Antibody substitutions against a YhbY family RNA-binding protein

The target is a YhbY family RNA-binding protein from Planctomycetota: MLDGKTARALRARANRLDAALTVGDGEPSESVLRHVSAVLDAQELVKVRVSTDDRDACHRVAAQLAENLGCELVQVVGRVAVLYRGATGGSAQPSAAS

The starting antibody Fv, numbered sequentially along each chain, is: VH: EVQLVQSGAEVKKPGASVKVSCKASGYTFTNHYIYWVRQAPGQGLEWIGEINPKKGFTNFNEKFKSRATLTVDTSTSTAYLELSSLRSEDTAVYYCARQGPEYYWGQGTLVTVSS VL: DIQMTQSPSSLSASVGDRVTITCKASQNVDKLLAWFQQKPGKAPKGLIRSASTLLSGVPSRFSGSGSGTDFTLTISSLQPEDFATYYCQQRNSVPLTFGQGTKVEIK

Here is the predicted structure of the unmutated complex.
């Protein structure tokens, strides 16, 4: 869904963020979905830590968040998922990588 | 262009129910929560609740939880607020809104509750 | 519930004036605060999300600042179309709550 240039810019922006919340490795609850959505609405980009020692579970939770909230999964690094839901024209940050 | 178009004004008697519709267009309906807000005459804004159109999960202001029902019809991209056991203090303009990152509001639906 | 208190409740100002409206949350809401403008008979219009980020189409004379509990909306040079009622809204915790509103009137 995201083109390569946009994805690189979003990853660069995400490196400067702290995780907004930590979630378990089960299917995301309603309260988790609501809070992730609120951060996406405010900032377009959110970093979510998944409390698990299983990388496959981390990717599964990240995909479930993206699907349930209609947002893009930018990357999963370690136990951290980066999600994006742009306002309009989901373009790179002012400080986007080239 | 994102639009939220609400149903027309309603006049109700105390004890009745009202169902307000909110038809969305210009975006993927299931990707964003729909929020409901009301405003009594001369008063401020009051949040009623929200719904996740994809999962059907809802959150409510406790003041309304026993009387308010939020639903969606994804095939028509329409959200609904139903408020039961109406009282005169429920007279207000009711708004639907798609919240952030850009905020979009319906035009409002006046519900008048009088004997 | 998180209570949002705006100051002032109303103000009179002239075109060209600098207008400042404050919003105080009873609990930390981080930057999950929005500002809305409402004119009589119209739906509210979003101005600012995340305390300081202008929404599309909002003139640059509007700015927001703050984090945690204390927030400010500033209009640097008031224009005729800016006479309206302004609301802050916290979006950190359910129930979402609005300030009581600040009415900006022509002097």
């Amino acid at each position: 869904m995201l083109d390569g240039k946009t994805a690189r810019a979003l990853r660069a922006r995400a490196n400067r963020l702290d995780a907004a919340l930590t979630v378990g490795d089960g299917e995301p609850s309603e309260s988790v979905l609501r809070h992730v959505s609120a951060v996406l609405d405010a900032q377009e980009l959110v970093k979510v830590r998944v409390s698990t020692d299983d990388r496959d579970a981390c990717h599964r939770v990240a995909a479930q968040l993206a699907e349930n909230l209609g947002c893009e999964l930018v990357q999963v690094v370690g136990r951290v998922a980066v999600l994006y839901r742009g306002a309009t024209g989901g373009s790179a940050q002012p400080s986007a990588a080239s | 262009e994102v639009q939220l178009v609400q149903s027309g004004a309603e006049v109700k008697k105390p004890g009745a129910s009202v169902k307000v519709s909110c038809k969305a267009s210009g975006y993927t309906f299931t990707n964003h929560y729909i929020y409901w807000v009301r405003q009594a005459p001369g008063q401020g804004l009051e949040w009623i609740g929200e719904i996740n159109p994809k999962k059907g999960f809802t959150n409510f202001n406790e003041k309304f939880k026993s009387r308010a029902t939020l639903t969606v019809d994804t095939s028509t991209s329409t959200a609904y607020l139903e408020l039961s056991s109406l009282r005169s203090e429920d007279t207000a303009v009711y708004y639907c809104a798609r919240q952030g990152p850009e905020y979009y509001w319906g035009q409002g639906t006046l519900v008048t509750v009088s004997s | 519930d998180i209570q949002m208190t705006q100051s002032p409740s109303s103000l009179s100002a002239s075109v060209g004036d600098r207008v400042t409206i404050t919003c105080k949350a009873s609990q930390n809401v981080d930057k999950l605060l929005a500002w809305f403008q409402q004119k009589p008979g119209k739906a509210p219009k979003g101005l600012i999300r995340s305390a300081s980020t202008l929404l599309s189409g909002v003139p640059s004379r509007f700015s927001g600042s703050g984090s945690g509990t204390d927030f400010t909306l500033t209009i640097s040079s008031l224009q005729p179309e800016d006479f309206a009622t302004y609301y802050c809204q916290q979006r950190n915790s359910v129930p979402l709550t609005f300030g009581q509103g600040t009415k900006v009137e022509i002097k």

All structures and changes in binding described here are computed estimates, with no experimental test behind them.

1. With the starting antibody as the template, what does VH E102P do? Result: Predicted binding is much weaker. In the template, this CDR-H3 glutamate rests against target A87, while the proline design cannot be placed reliably on the target. Proline restricts the backbone and removes its amide hydrogen, so it may distort the loop.

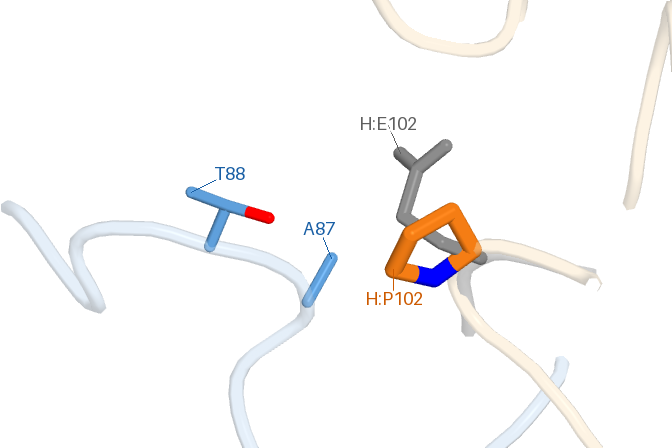
VH E102P is overlaid on the template's pose near target A87 and T88, with the old side chain gray, the new one orange and target residues blue. Throughout, dashed lines are the polar contacts of just the one model drawn; the text follows the consensus of the predictions, so the two can differ.

2. How does VL R91H in CDR-L3 affect binding? Result: The substitution is computed to be unfavorable. The arginine forms a salt bridge with target D41, and the new design's contacts are uncertain. Histidine is shorter and mostly neutral, so it probably gives up that pairing without offering anything in return.

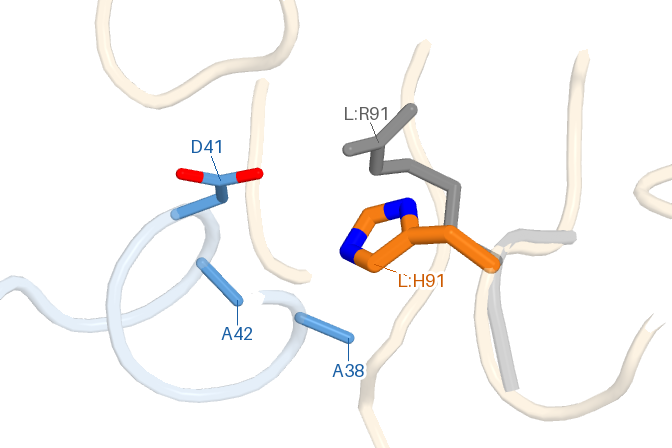
VL R91H is overlaid on the template's pose beside target A38, D41 and A42.

3. What follows from combining VH Y33F, VH G100S and VL S93M? Result: Predicted binding is greatly reduced. VH Y33 lies against target R34 and S37 and hydrogen-bonds to the R34 backbone, whereas VH G100 only grazes target D41 and VL S93 grazes R34. The design yields no dependable complex. Losing the tyrosine hydroxyl or the glycine's flexibility could be costly, but no substitution is tested alone.

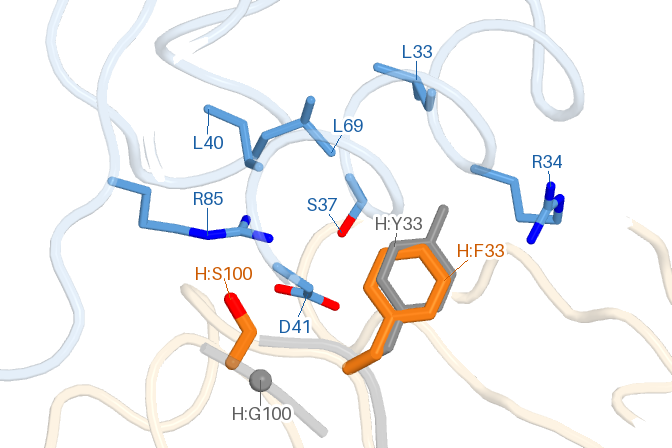
VH Y33F and G100S are superimposed on the template's pose near target R34, S37 and D41.

4. What happens with VH H32R in CDR-H1? Result: Predicted binding is stronger, and this design becomes the template. Like the histidine, the arginine leans on target R85, and it adds a hydrogen bond to the target G86 backbone. Its reach and hydrogen-bond donors appear to outweigh the nearby like charge of R85. Elsewhere, VH E50 trades packing for a salt bridge with target R34, and VH Q99 gains hydrogen bonds to target S37. The backbone bonds from VH N31 to R85 and from VL N92 to R34 are lost.

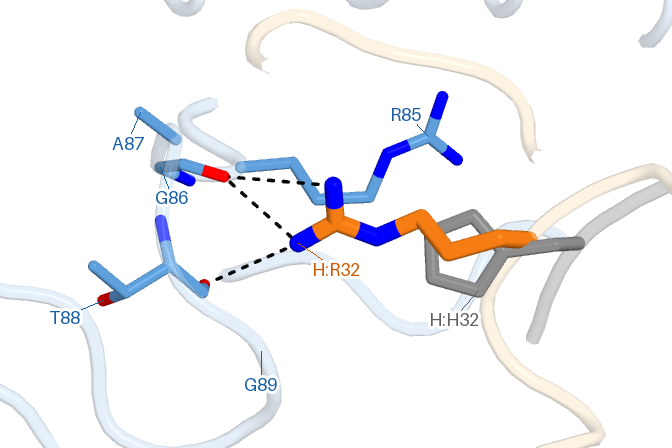
VH H32R is shown with target R85, G86 and A87.

5. How does a design with VH Y35W, E102M and Y103F plus VL S50D fare? Result: It is computed to be highly unfavorable. In the template, VL S50 touches target A42 and hydrogen-bonds to Q43. VH E102 meets target A87, VH Y35 and Y103 both brush target D41, and Y103 also brushes A42. No trustworthy arrangement emerges for the design. An aspartate near the acidic target D41 and E44, or a bulky tryptophan, might be responsible.

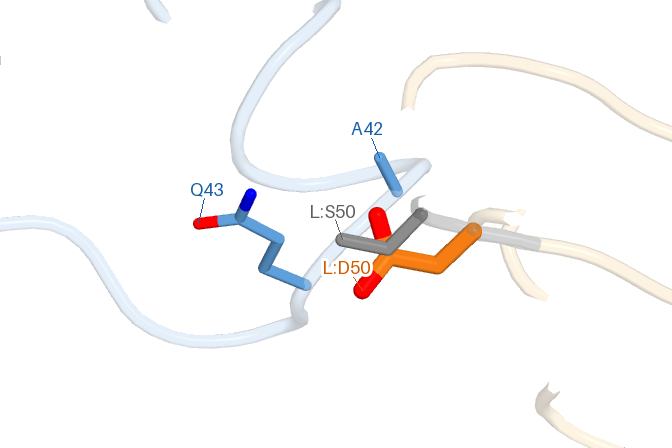
VL S50D is shown with target A42 and Q43.

6. What is the effect of VH K54H in CDR-H2? Result: Predicted binding is far weaker. The lysine donates a hydrogen bond to the backbone of target E67 and lies along N68, at the end of a helix. The design's placement is unresolved, but a shorter, largely uncharged histidine plausibly fails to reach that carbonyl.

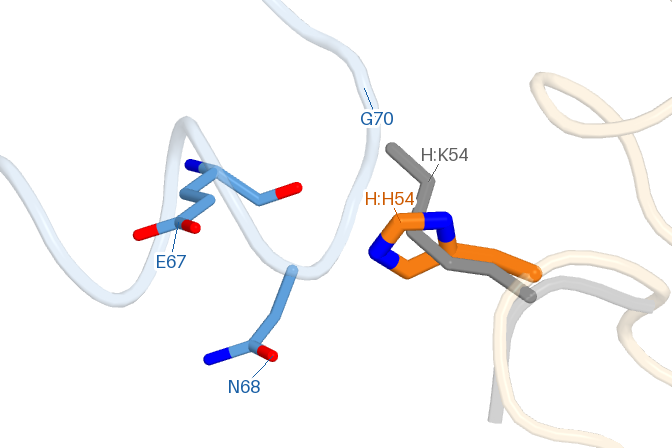
VH K54H is overlaid on the template's pose near target E67, N68 and G70.

7. Does VH N31L in CDR-H1 change the prediction? Result: Predicted binding is sharply reduced. The asparagine sits against target loop residue G70, and the leucine design has no reliable contacts to compare. A small polar side chain may suit this stretch of backbone better than a hydrophobic one.

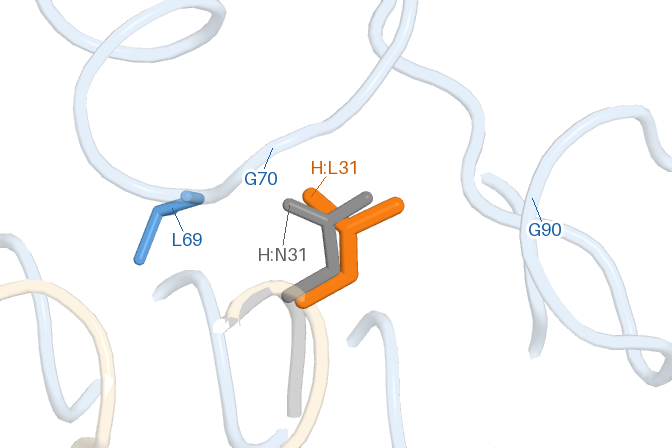
VH N31L is superimposed on the template's pose near target L69, G70 and G90.

8. What do VH K55R and F57S do together with VL L55Q and R91S? Result: The combination is computed to be unfavorable. VH K55 only skims target N68, whereas arginine hydrogen-bonds to it, contacts L33 and forms a salt bridge with E27. VH S57 keeps the phenylalanine's contact with target E30 and adds a hydrogen bond. VL R91S exchanges the salt bridge to target D41 for a backbone bond to R34, and neither residue at VL 55 engages the target steadily. Meanwhile, VH Q99 loses its bonds to target S37, and VH E50 loses its salt bridge to R34 and sits near the like charge of target E30. These costs may exceed the gains.

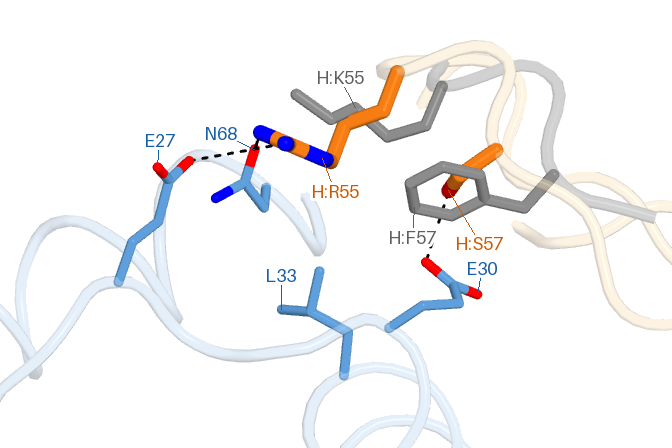
VH K55R and F57S are shown with target E27, E30, L33 and N68.

9. How do VH F57S, VH Q99M and VL N92Y perform as a set? Result: Predicted binding is much weaker. In the template, VH Q99 hydrogen-bonds to target S37 and R85 and rests on D41, VH F57 lies against target E30, and VL N92 lightly touches target R34 and A38. Methionine cannot reproduce the glutamine's polar bonds, but without a credible complex the cause remains open.

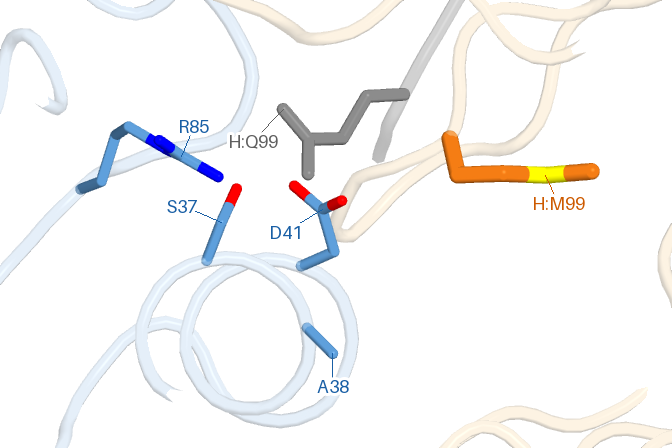
VH Q99M is shown with target S37, D41 and R85.

10. What comes of VH K54R, K55R and Q99M with VL R91S? Result: Predicted binding is improved, and all four substitutions enter the template. VH R54 keeps the bond to the target E67 backbone and now packs against E67 as well as N68. VH R55 replaces a glancing contact with a hydrogen bond to target N68 and a salt bridge to E27. VH M99 gives up the glutamine's bonds and only grazes target D41, while VL S91 drops the D41 salt bridge and bonds to target R34 through its own backbone. VH Y33 and VL N92 also regain bonds to R34. Long cationic side chains seem to suit the acidic patch around E27 and E67. Yet three of these substitutions also occur in design 8 or 9, so their value probably depends on the combination.

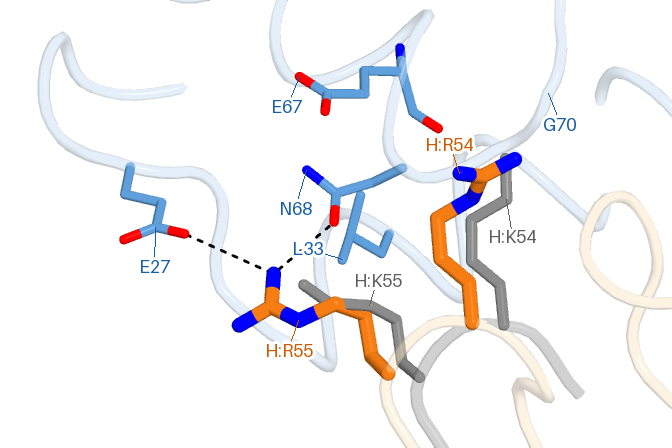
VH K54R and K55R are shown with target E27, L33, E67 and N68.

11. What is the outcome of VH N52L, VH E102M and VL N92Y? Result: Predicted binding is essentially unchanged, and the template is kept. VH 52 remains in faint contact with target N68, with the leucine also skimming L33 and L69, and VH 102 stays marginal at target A87. VL Y92 retains the backbone bond to target R34 and adds bonding and packing with H35, while VH R32 loses its bond to target G86. The gains and the loss may cancel.

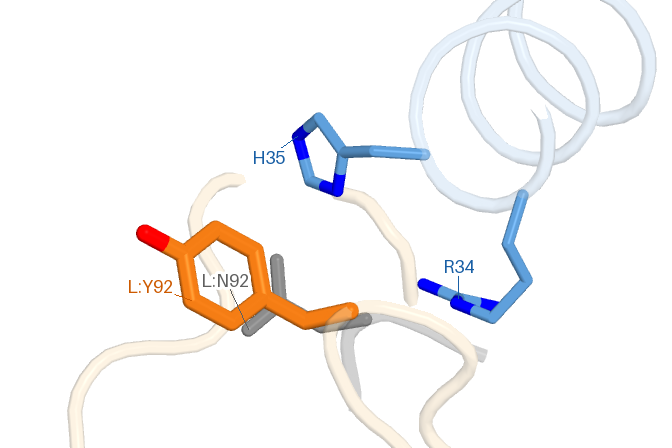
VL N92Y is shown with target R34 and H35.

12. How does the template respond to VH R32N, VH R54K and VL N92D? Result: The design is computed to be strongly unfavorable. It removes the arginines that bond to the backbones of target G86 and E67, and puts a charge on VL 92, whose backbone bonds to target R34. Its own contacts cannot be assigned with confidence. Since earlier templates have lysine at VH 54, the shortened VH 32 or the new aspartate is a likelier cause, though neither is isolated.

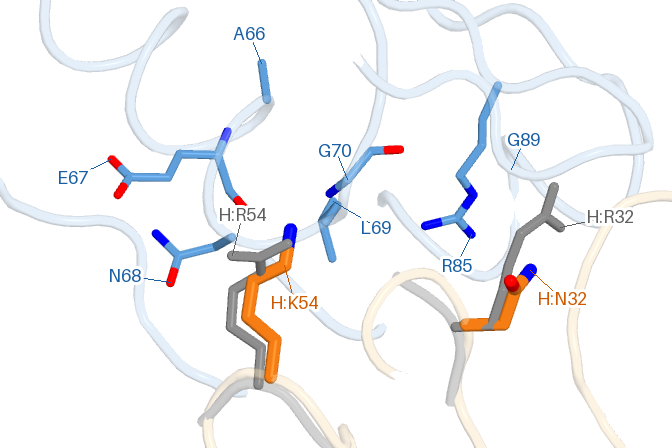
VH R32N and R54K are overlaid on the template's pose near target E67, N68 and R85.

13. What does VH I34M in CDR-H1 do? Result: Predicted binding is about the same, so the template retains isoleucine. Neither side chain makes lasting contact with the target, and exchanging one hydrophobic residue for another probably leaves the loop intact.

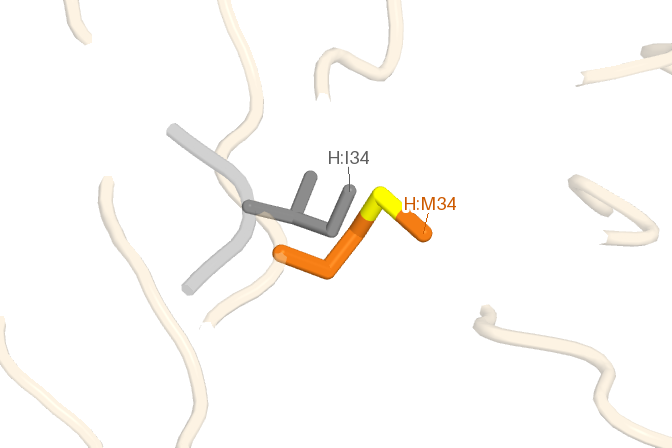
VH I34M is shown with no target residue close enough to draw.

14. What happens when VH N59Y, G100H and P101L join VL S93Y? Result: Predicted binding is greatly reduced. VH Y59 replaces a hydrogen bond to the target E30 side chain with bonds to the backbone of E30 and S31. Where glycine hardly touches target D41, VH H100 presses on D41 and R85 and bonds to the R85 backbone. VH L101 keeps the proline's contacts with target E44, G86 and A87 and adds a backbone bond to D41, while VL Y93 loses a faint contact with target R34. Elsewhere, the VH Y33 bond to R34 and the VH R55 salt bridge to target E27 disappear. The added bulk may shift the antibody away from more useful interactions.

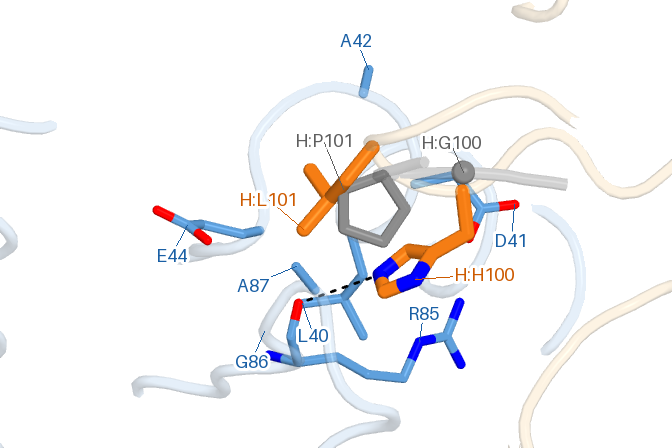
VH P101L and G100H are shown with target D41, E44, R85 and A87.

15. How do VH N31D, P101S and E102K fare alongside VL N92D? Result: Predicted binding is far weaker. VH D31 preserves the contacts with target G70 and R85, and VL D92 preserves the bond to target R34. VH S101 loses contact with target G86 but bonds to the A87 backbone, and VH K102 no longer brushes A87. These modest differences do not explain so large a drop. Loss of the proline's rigidity or the altered charges could contribute.

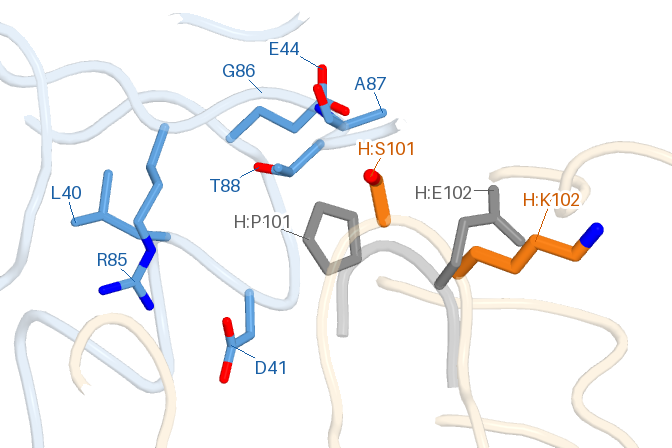
VH P101S and E102K are shown with target E44, G86 and A87.

16. What is the effect of VL L32M in CDR-L1? Result: This substitution is computed to be very unfavorable. Leucine rests on target V39, and methionine spreads over A38 and A42 as well. VH E50 gains a salt bridge to target R34 and VH R54 a bond to the target N68 backbone, but VL S91 and N92 lose their backbone bonds to R34. The longer side chain may displace CDR-L3 from the helix, which would make the wider contact a poor trade.

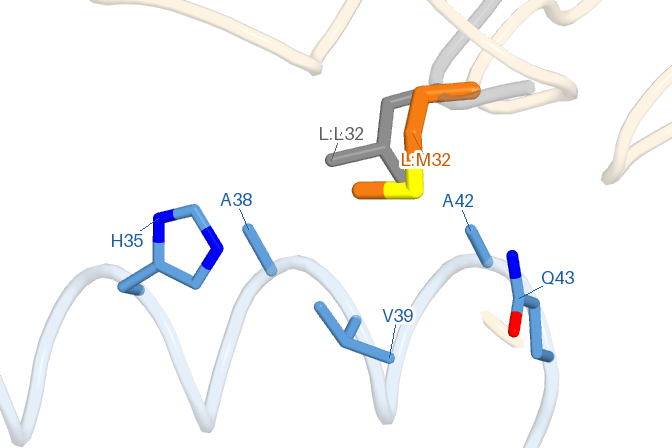
VL L32M is shown with target A38, V39 and A42.

17. What do VH F57S, E102M and Y103Q do together? Result: Predicted binding is stronger, and the design becomes the template. VH F57 lies against target E30 and L33, whereas serine gives up L33 and hydrogen-bonds to E30. VH 102 still only grazes target A87, and VH 103 has no stable contact before or after. VH Y33 gains a bond to E30, VH E50 forms a salt bridge with target R34, and VH R55 picks up L33 while losing its salt bridge to target E27. A small hydroxyl donor plausibly suits E30 better than an aromatic ring, but F57S also appears in designs 8 and 9, so the credit belongs to the combination.

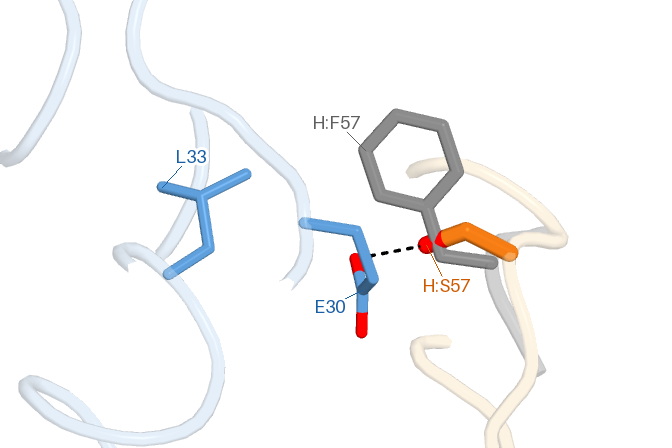
VH F57S is shown with target E30 and L33.

Design 17 is the best overall, with much stronger predicted binding than the starting antibody and a confidently modeled interface. It carries VH H32R, K54R, K55R, F57S, Q99M, E102M and Y103Q, together with VL R91S.

Its sequence is: VH: EVQLVQSGAEVKKPGASVKVSCKASGYTFTNRYIYWVRQAPGQGLEWIGEINPRRGSTNFNEKFKSRATLTVDTSTSTAYLELSSLRSEDTAVYYCARMGPMQYWGQGTLVTVSS VL: DIQMTQSPSSLSASVGDRVTITCKASQNVDKLLAWFQQKPGKAPKGLIRSASTLLSGVPSRFSGSGSGTDFTLTISSLQPEDFATYYCQQSNSVPLTFGQGTKVEIK

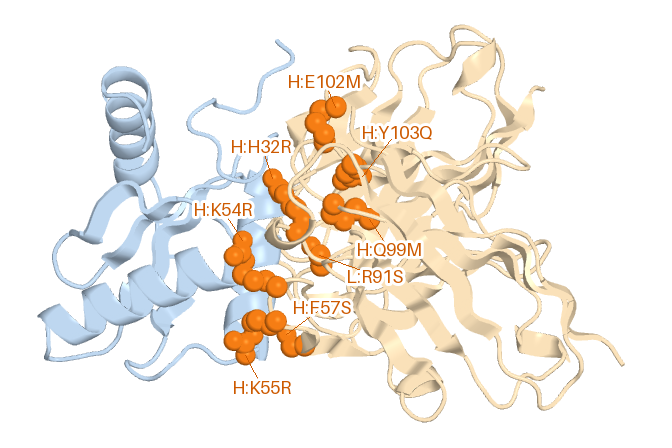
The final complex is shown with the target pale blue, the antibody pale orange and the side chains that differ from the start as orange spheres.

Along the target helix that runs from E30 to Q43, the predictions favor a largely polar network. VH Y33, S57 and N59 supply hydrogen-bond donors for target E30, while target R34 is held by acidic VH E50, by packing from VH Y33 and VL V94, and by the backbones of VL S91 and N92. Farther along, branched VL L32 covers target V39, small polar VL S50 bonds to Q43, and basic VL R49 pairs with E44.

Beside that helix, the predictions favor long, positively charged donors. VH R32, the only gain isolated as a single substitution, reaches target D41 and the G86 backbone in the final model, and VH R54 and R55 engage the target patch at E67 and N68. Polar VH N31 and rigid VH P101 meet the target loop around R85 and A87.

The models argue against proline at VH 102, leucine at VH 31, histidine at VH 54 or VL 91, and methionine at VL 32. Less certainly, because they occur only in combinations, they disfavor replacing VH G100 or P101 and adding aspartate at VH 31, VL 50 or VL 92.